# Nanobody variants against an MbtH protein

A protein surface that mixes charged and greasy side chains poses a chemical problem: a binder must cover the nonpolar parts without leaving polar groups cut off from both water and a partner. Here that surface belonged to an MbtH protein from Pseudomonadota, and the binder was a nanobody. All structures and binding outcomes were computed, not measured.

Target sequence: MAGDYKVTVEELPNGKWACFLHLPGKDQPFDLGKQFKSEDRAELWLNVSEATTAIDMVLAKHRAELAK

Starting nanobody: QLQLVESGGGLVQPGGSLRLSCEASGFISSIRQSGWYRQAPGKQRELVAFITRHGTPEYADSVKGRFTISRDNAKNTVYLQMNSLRPEDTAIYYCAKNTEFTVGSRGNLADYWGKGTPVTVSS

Folding the sequences together gives this model.
């Protein structure tokens, strides 16, 4: 069942910032795989194609799991 | 909610300048990013510039060095200063703001949109 997905920007224990994709039916969000020195850099990164690619890869894996 | 009102569009000659404004009212404390998209006839809407709530900007490659995004928190207003305008910049310019990062079918990160202000660059 496709729907809107939320991305959060969160500070890690090491003081860097990362982006997480939240999926319906999953308790843990997916780390999109990149860390940033500031919240602003992480949020701006969500507008670029690298972030779109990372999100698409997680969504493709999620859809494949639902098809089982 | 938020209401967004754009202004400052118009007709300008190539090489000219315009300053677009986007004033927000309503629940403004929740805004994370503000910016501008544009859409020319027969083309897809494209990102122009965004600025974070802390003032960090980012620009599309096609406008870097010519456009400057800025904000005035006292007036709840975001500006796009457009210099060295070219006919390719002709489009309807939309103010967009997001309060969270929601990914719909694809690429829909902005939650709120203005009605648009037309910009025409022509001799």
């Amino acid at each position: 069942m496709a729907g809107d997905y939320k991305v959060t920007v969160e500070e890690l224990p090491n003081g860097k910032w990362a982006c997480f994709l939240h999926l319906p039916g999953k308790d843990q969000p997916f780390d999109l795989g990149k860390q940033f020195k500031s919240e602003d850099r992480a949020e701006l990164w969500l507008n670029v194609s690298e972030a779109t690619t990372a999100i698409d890869m997680v969504l493709a894996k999620h859809r494949a799991e639902l098809a089982k | 909610q938020l209401q967004l009102v754009e202004s400052g569009g118009g007709l300008v000659q190539p090489g000219g300048s315009l300053r677009l404004s986007c004033e927000a009212s309503g629940f403004i404390s929740s805004i994370r990013q503000s910016g501008w998209y544009r859409q020319a006839p027969g083309k897809q809407r494209e990102l122009v510039a965004f600025i974070t709530r802390h003032g960090t900007p980012e620009y599309a490659d096609s406008v870097k060095g010519r456009f400057t995004i800025s904000r005035d928190n006292a007036k709840n207003t975001v500006y796009l200063q457009m210099n060295s305008l070219r006919p390719e910049d002709t489009a309807i310019y939309y103010c967009a703001k997001n309060t969270e990062f929601t990914v719909g079918s694809r690429g829909n990160l902005a939650d709120y949109w203005g009605k648009g202000t037309p910009v025409t660059v022509s001799s």

Residues are numbered sequentially along each chain, not by an antibody scheme. Each variant was made from the best nanobody so far, called the parent, and compared with it.

1. Asn108→Leu, in the CDR3 loop, was predicted to improve binding and was kept. The starting design had no reliably modelled position on the target, whereas this variant docked with its new leucine against target Leu46. A nonpolar contact there may have helped settle the loop.

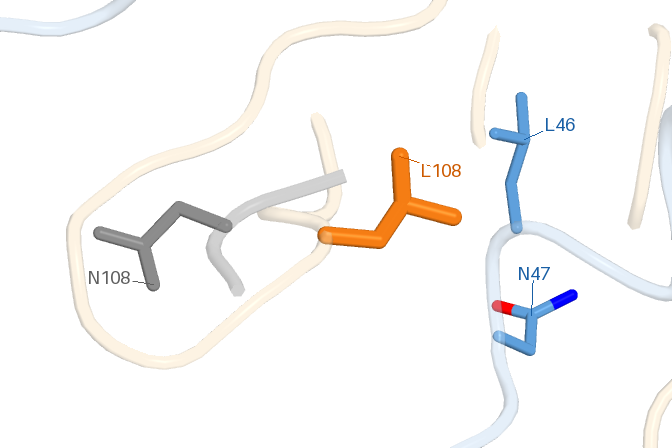
Asn108→Leu near target Leu46 and Asn47, with the old side chain gray, the new one orange and target residues blue. Dashes in these pictures mark polar contacts in a single prediction; the description keeps to bonds found in a majority of the models.

2. Phe101→Gly, in CDR3, made predicted binding far weaker. The phenylalanine had formed a backbone hydrogen bond with target Val7 and rested against Val7, Val9, Glu43 and Leu46. With glycine, no convincing complex emerged, probably because it filled none of that space and loosened the loop.

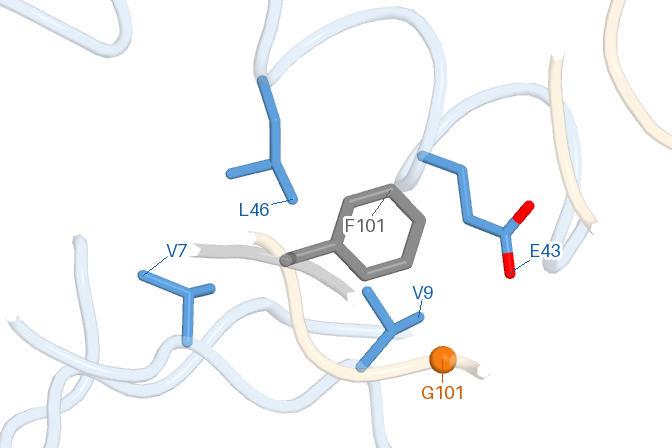
Phe101→Gly, overlaid on the parent's pose, with target Val7, Val9, Glu43 and Leu46.

3. With Arg32→Ser in CDR1 and Phe101→Val, the nanobody was predicted to bind far worse. It could no longer be placed reliably. Serine could not replace the arginine's salt bridges to target Glu39 and Glu43, and valine had less reach than phenylalanine; either loss could have been responsible.

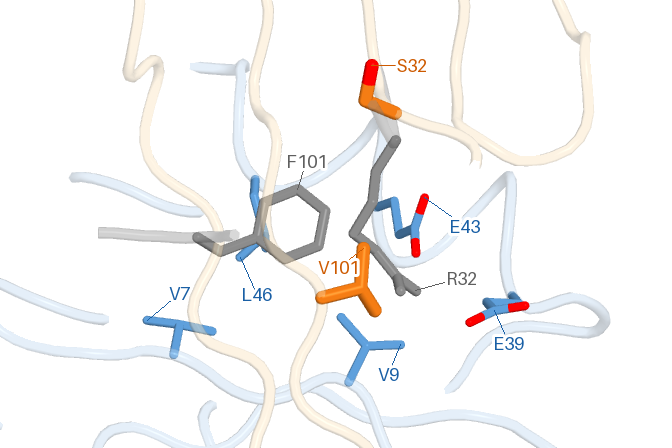
Arg32→Ser and Phe101→Val, overlaid on the parent's pose, with target Val7, Glu39 and Glu43.

4. Phe50→Asn in CDR2 and Phe101→Leu gave far stronger predicted binding, and both were carried forward. Position 50 moved its contact from target Asn47 to Leu44. Leu101 kept the backbone bond and most of the packing, giving up target Val9, while binder Arg53 gained a salt bridge to target Glu43. The smaller side chains may have allowed a better fit, though neither change was tested alone.

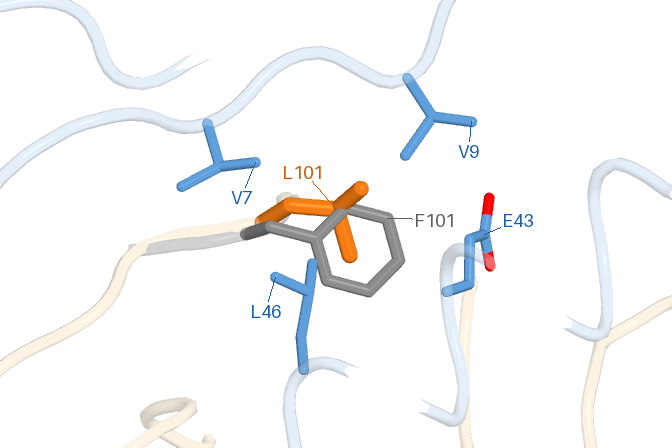
Phe101→Leu with target Val7, Val9, Glu43 and Leu46.

5. Thr56→Gly, in CDR2, was predicted to impair binding severely. The threonine had hydrogen-bonded to target Asp40 and lain against Asp40 and Leu44. Without it, docking became uncertain, suggesting that its hydroxyl and methyl groups suited this boundary between acidic and nonpolar surface.

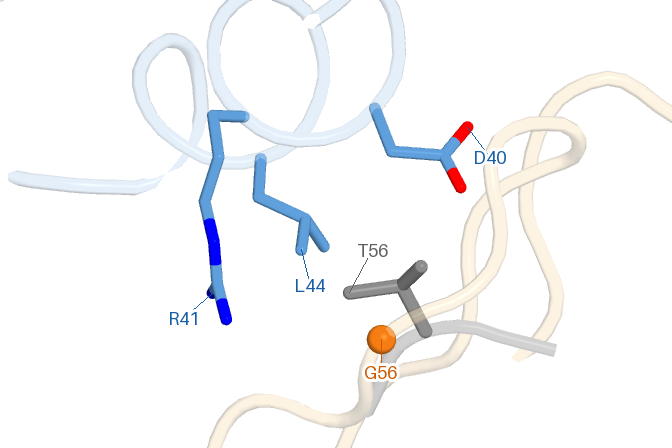
Thr56→Gly, overlaid on the parent's pose, with target Asp40, Arg41 and Leu44.

6. The variant carrying Leu101→Pro and Leu108→Ile was predicted to bind far more weakly. No dependable complex was found. Proline lacks an amide hydrogen and may have disrupted backbone pairing with target Val7, although isoleucine could also have disturbed packing at target Leu46 and Asn47.

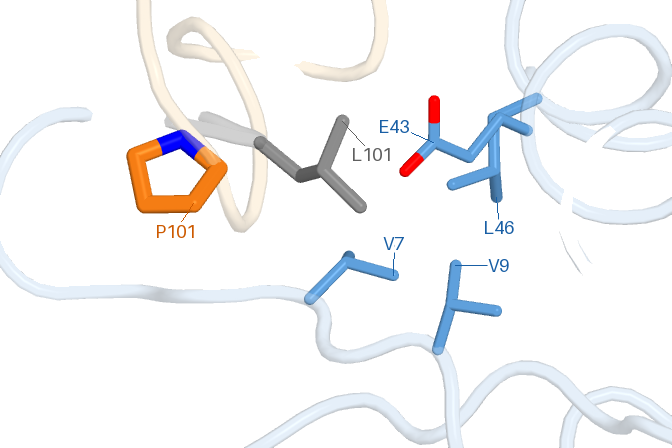
Leu101→Pro with target Val7, Val9, Glu43 and Leu46.

7. Glu58→Leu, in CDR2, produced a new parent, predicted to bind more tightly. The glutamate had lain against target Leu44; leucine kept that contact and also reached Asn47. Removing a charge from beside a hydrophobic side chain plausibly made this patch easier to bury.

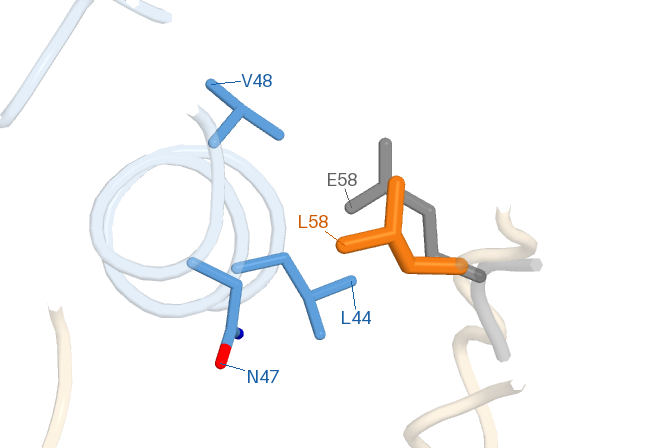
Glu58→Leu with target Leu44, Asn47 and Val48.

8. Predicted binding was weaker with Gly104→Tyr and Leu108→Tyr, both in CDR3. Tyr104 settled against target Asp4, but position 108 lost its backbone bond to target Leu46 and its packing there and at Asn47. Binder Leu109 picked up Leu46, while binder Leu47 and Leu58 left target Asn47, and binder Val103 left target Tyr5. The bulky rings may have displaced their neighbours.

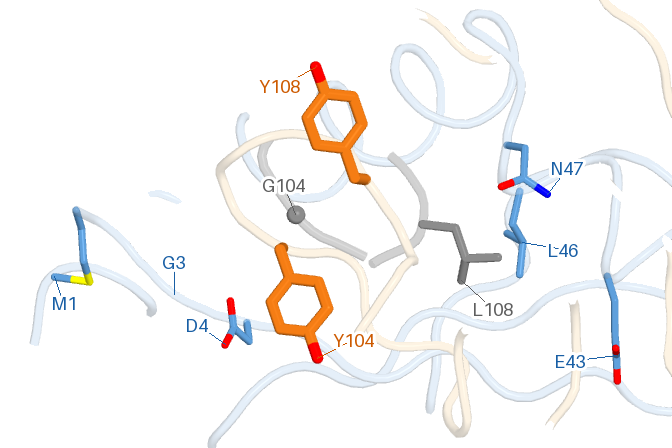
Gly104→Tyr and Leu108→Tyr with target Gly3, Asp4, Leu46 and Asn47.

9. Arg32→Lys, together with Thr52→Glu in CDR2, was predicted to impair binding greatly. Lysine did not keep the salt bridge to target Glu43, and binder Arg53 lost its bridges too. Glu52 paired with target Arg41, but put a negative charge beside Asp40, where threonine had made a hydrogen bond. Repulsion and the lost pairings probably outweighed that gain.

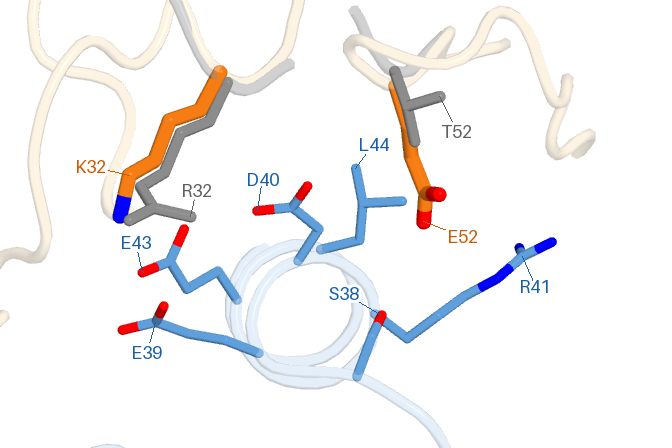
Arg32→Lys and Thr52→Glu with target Asp40, Arg41, Glu43 and Leu44.

10. With Leu108→Gln and Tyr112→Glu in CDR3, the nanobody was predicted to bind better and became the parent. Gln108 only grazed target Thr52, but Glu112 hydrogen-bonded to the backbone of target Met1, whereas the tyrosine had made no lasting contact. The nanobody shifted: its Gln33 met target Leu44, and its Tyr37 and Thr102 hydrogen-bonded to target Asn47 and Gly3, respectively. Some earlier contacts with target Asn47 and Glu39 disappeared. The benefit may have come from the whole rearrangement, in which Leu108 was dispensable.

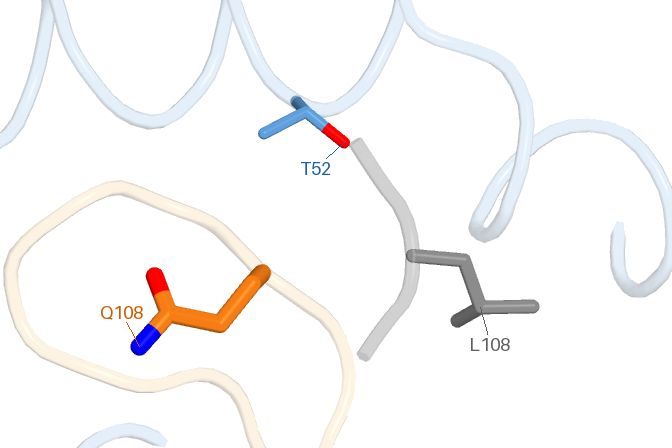
Leu108→Gln near target Thr52, with the old binder overlaid on the new pose.

11. Ser105→Trp and Arg106→Tyr, in CDR3, left predicted binding far weaker. Both rings lay against target Arg63, and the tryptophan also met Tyr5. However, the salt bridge from Arg106 to target Asp56 vanished, and binder Thr102 lost its hold on target Gly3 and Tyr5. The added packing apparently could not compensate.

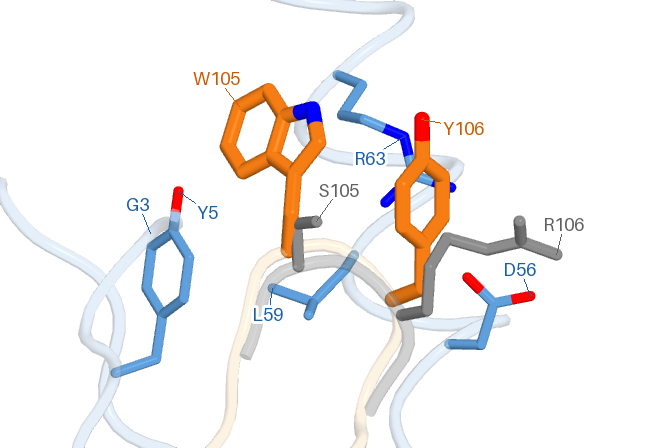
Ser105→Trp and Arg106→Tyr with target Tyr5, Asp56 and Arg63.

12. Asn50→Leu, with Asp111→Ile in CDR3, was predicted to improve binding, and both were kept. Asparagine had only brushed target Leu44 and Asn47, whereas leucine nestled against both. Position 111 stayed at the fringe of target Met1 and Asn47. The contacts pointed to better packing at position 50, but removing the charge at 111 may also have helped.

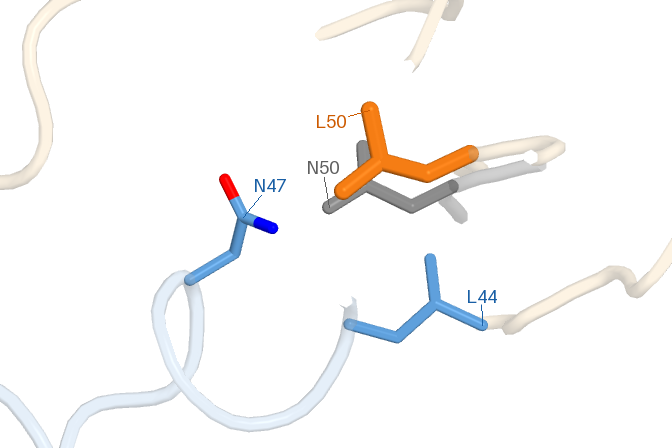
Asn50→Leu with target Leu44 and Asn47.

13. The variant with Thr52→Leu and Gly104→Asn was predicted to bind far worse. Leucine added contact with target Glu43 but could not hydrogen-bond to Asp40, and binder His54 lost its bond to that aspartate too. Position 104 remained marginal. Depriving Asp40 of two partners was the likelier cost, despite a new bond from binder Gln33 to target Glu43.

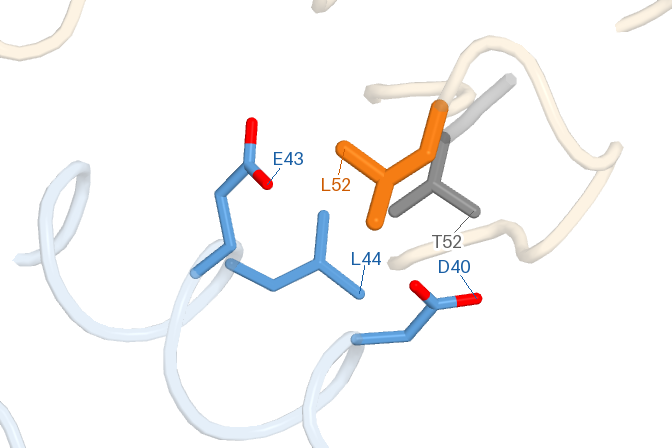
Thr52→Leu with target Asp40, Glu43 and Leu44.

14. Predicted binding was far weaker after Thr56→Ala and Leu101→Ser. The nanobody had no trustworthy placement. Alanine lacked the hydroxyl that had bonded to target Asp40, and serine offered little of leucine's bulk against target Glu43. Both echoed the earlier glycine variants, but their effects could not be separated.

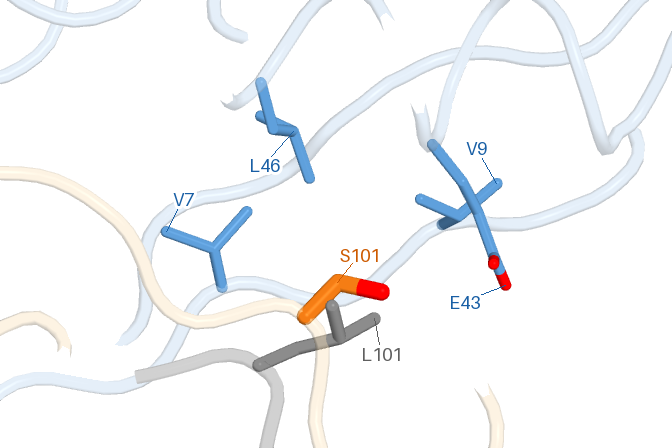
Leu101→Ser with target Val7, Val9, Glu43 and Leu46.

15. Gly104→Met and Ala110→Ile, in CDR3, were predicted to impair binding. Methionine, like glycine, only skimmed the target, while position 110 moved from target Ala2 to Asp4. Binder Thr102 shifted its packing from target Gly3 to Asp4, and binder Val103 lost its backbone bond to Asp4. The extra bulk may have pushed the two backbones out of alignment.

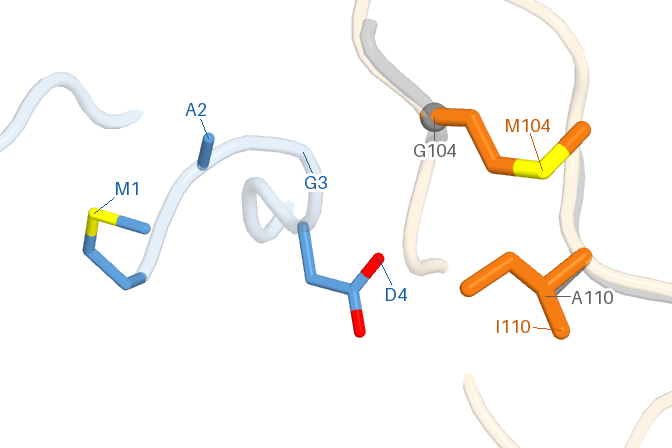
Gly104→Met and Ala110→Ile with target Met1, Ala2, Gly3 and Asp4.

16. With Leu101→Phe and Arg106→Gly, the nanobody was predicted to bind far more weakly. Phenylalanine restored contacts with target Val7, Val9 and Leu46, but glycine gave up the salt bridge to Asp56, and binder Val103 again lost its bond to target Asp4. Since earlier parents had docked with Phe101, the missing arginine was a plausible cause, though the ring may have contributed.

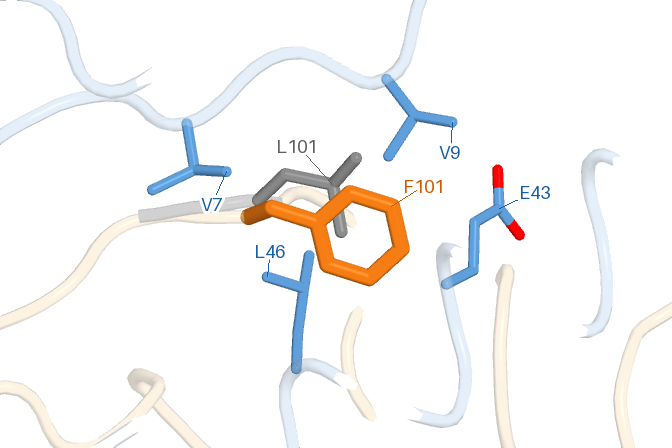
Leu101→Phe with target Val7, Val9, Glu43 and Leu46.

The best design was variant 12, which had a confidently modelled interface and was predicted to bind far more tightly than the start. Its net changes were Phe50→Leu, Glu58→Leu, Phe101→Leu, Asn108→Gln, Asp111→Ile and Tyr112→Glu.

Final nanobody: QLQLVESGGGLVQPGGSLRLSCEASGFISSIRQSGWYRQAPGKQRELVALITRHGTPLYADSVKGRFTISRDNAKNTVYLQMNSLRPEDTAIYYCAKNTELTVGSRGQLAIEWGKGTPVTVSS

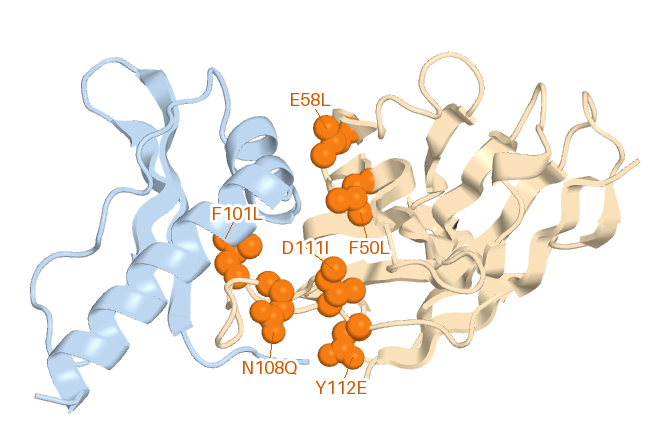
The final complex, with the target pale blue, the binder pale orange and side chains that differ from the start as orange spheres.

On the target's helical surface, the predictions favored giving each acid a suitable partner. Binder Thr52, His54 and Thr56 supplied hydrogen bonds to target Asp40, while binder Arg32 and Arg106 formed salt bridges with target Glu43 and Asp56, respectively. Beside these polar contacts, leucines at binder positions 50 and 58 covered target Leu44.

Along the target's N-terminal segment, the predictions favored backbone pairing supported by nonpolar side chains: binder Leu101 with target Val7, and binder Val103 with target Asp4 and Tyr5. Binder Thr102 and Glu112 added hydrogen bonds to the target backbone at Gly3 and Met1.

The predictions disfavored glycine at binder positions 56 and 101. Paired changes also argued, less directly, against small residues or proline at 101, an acid or a purely nonpolar side chain at 52, replacing Arg32 or Arg106, and adding bulk at Gly104 or Ala110. Extra packing was favored chiefly where it left the key hydrogen bonds and salt bridges in place.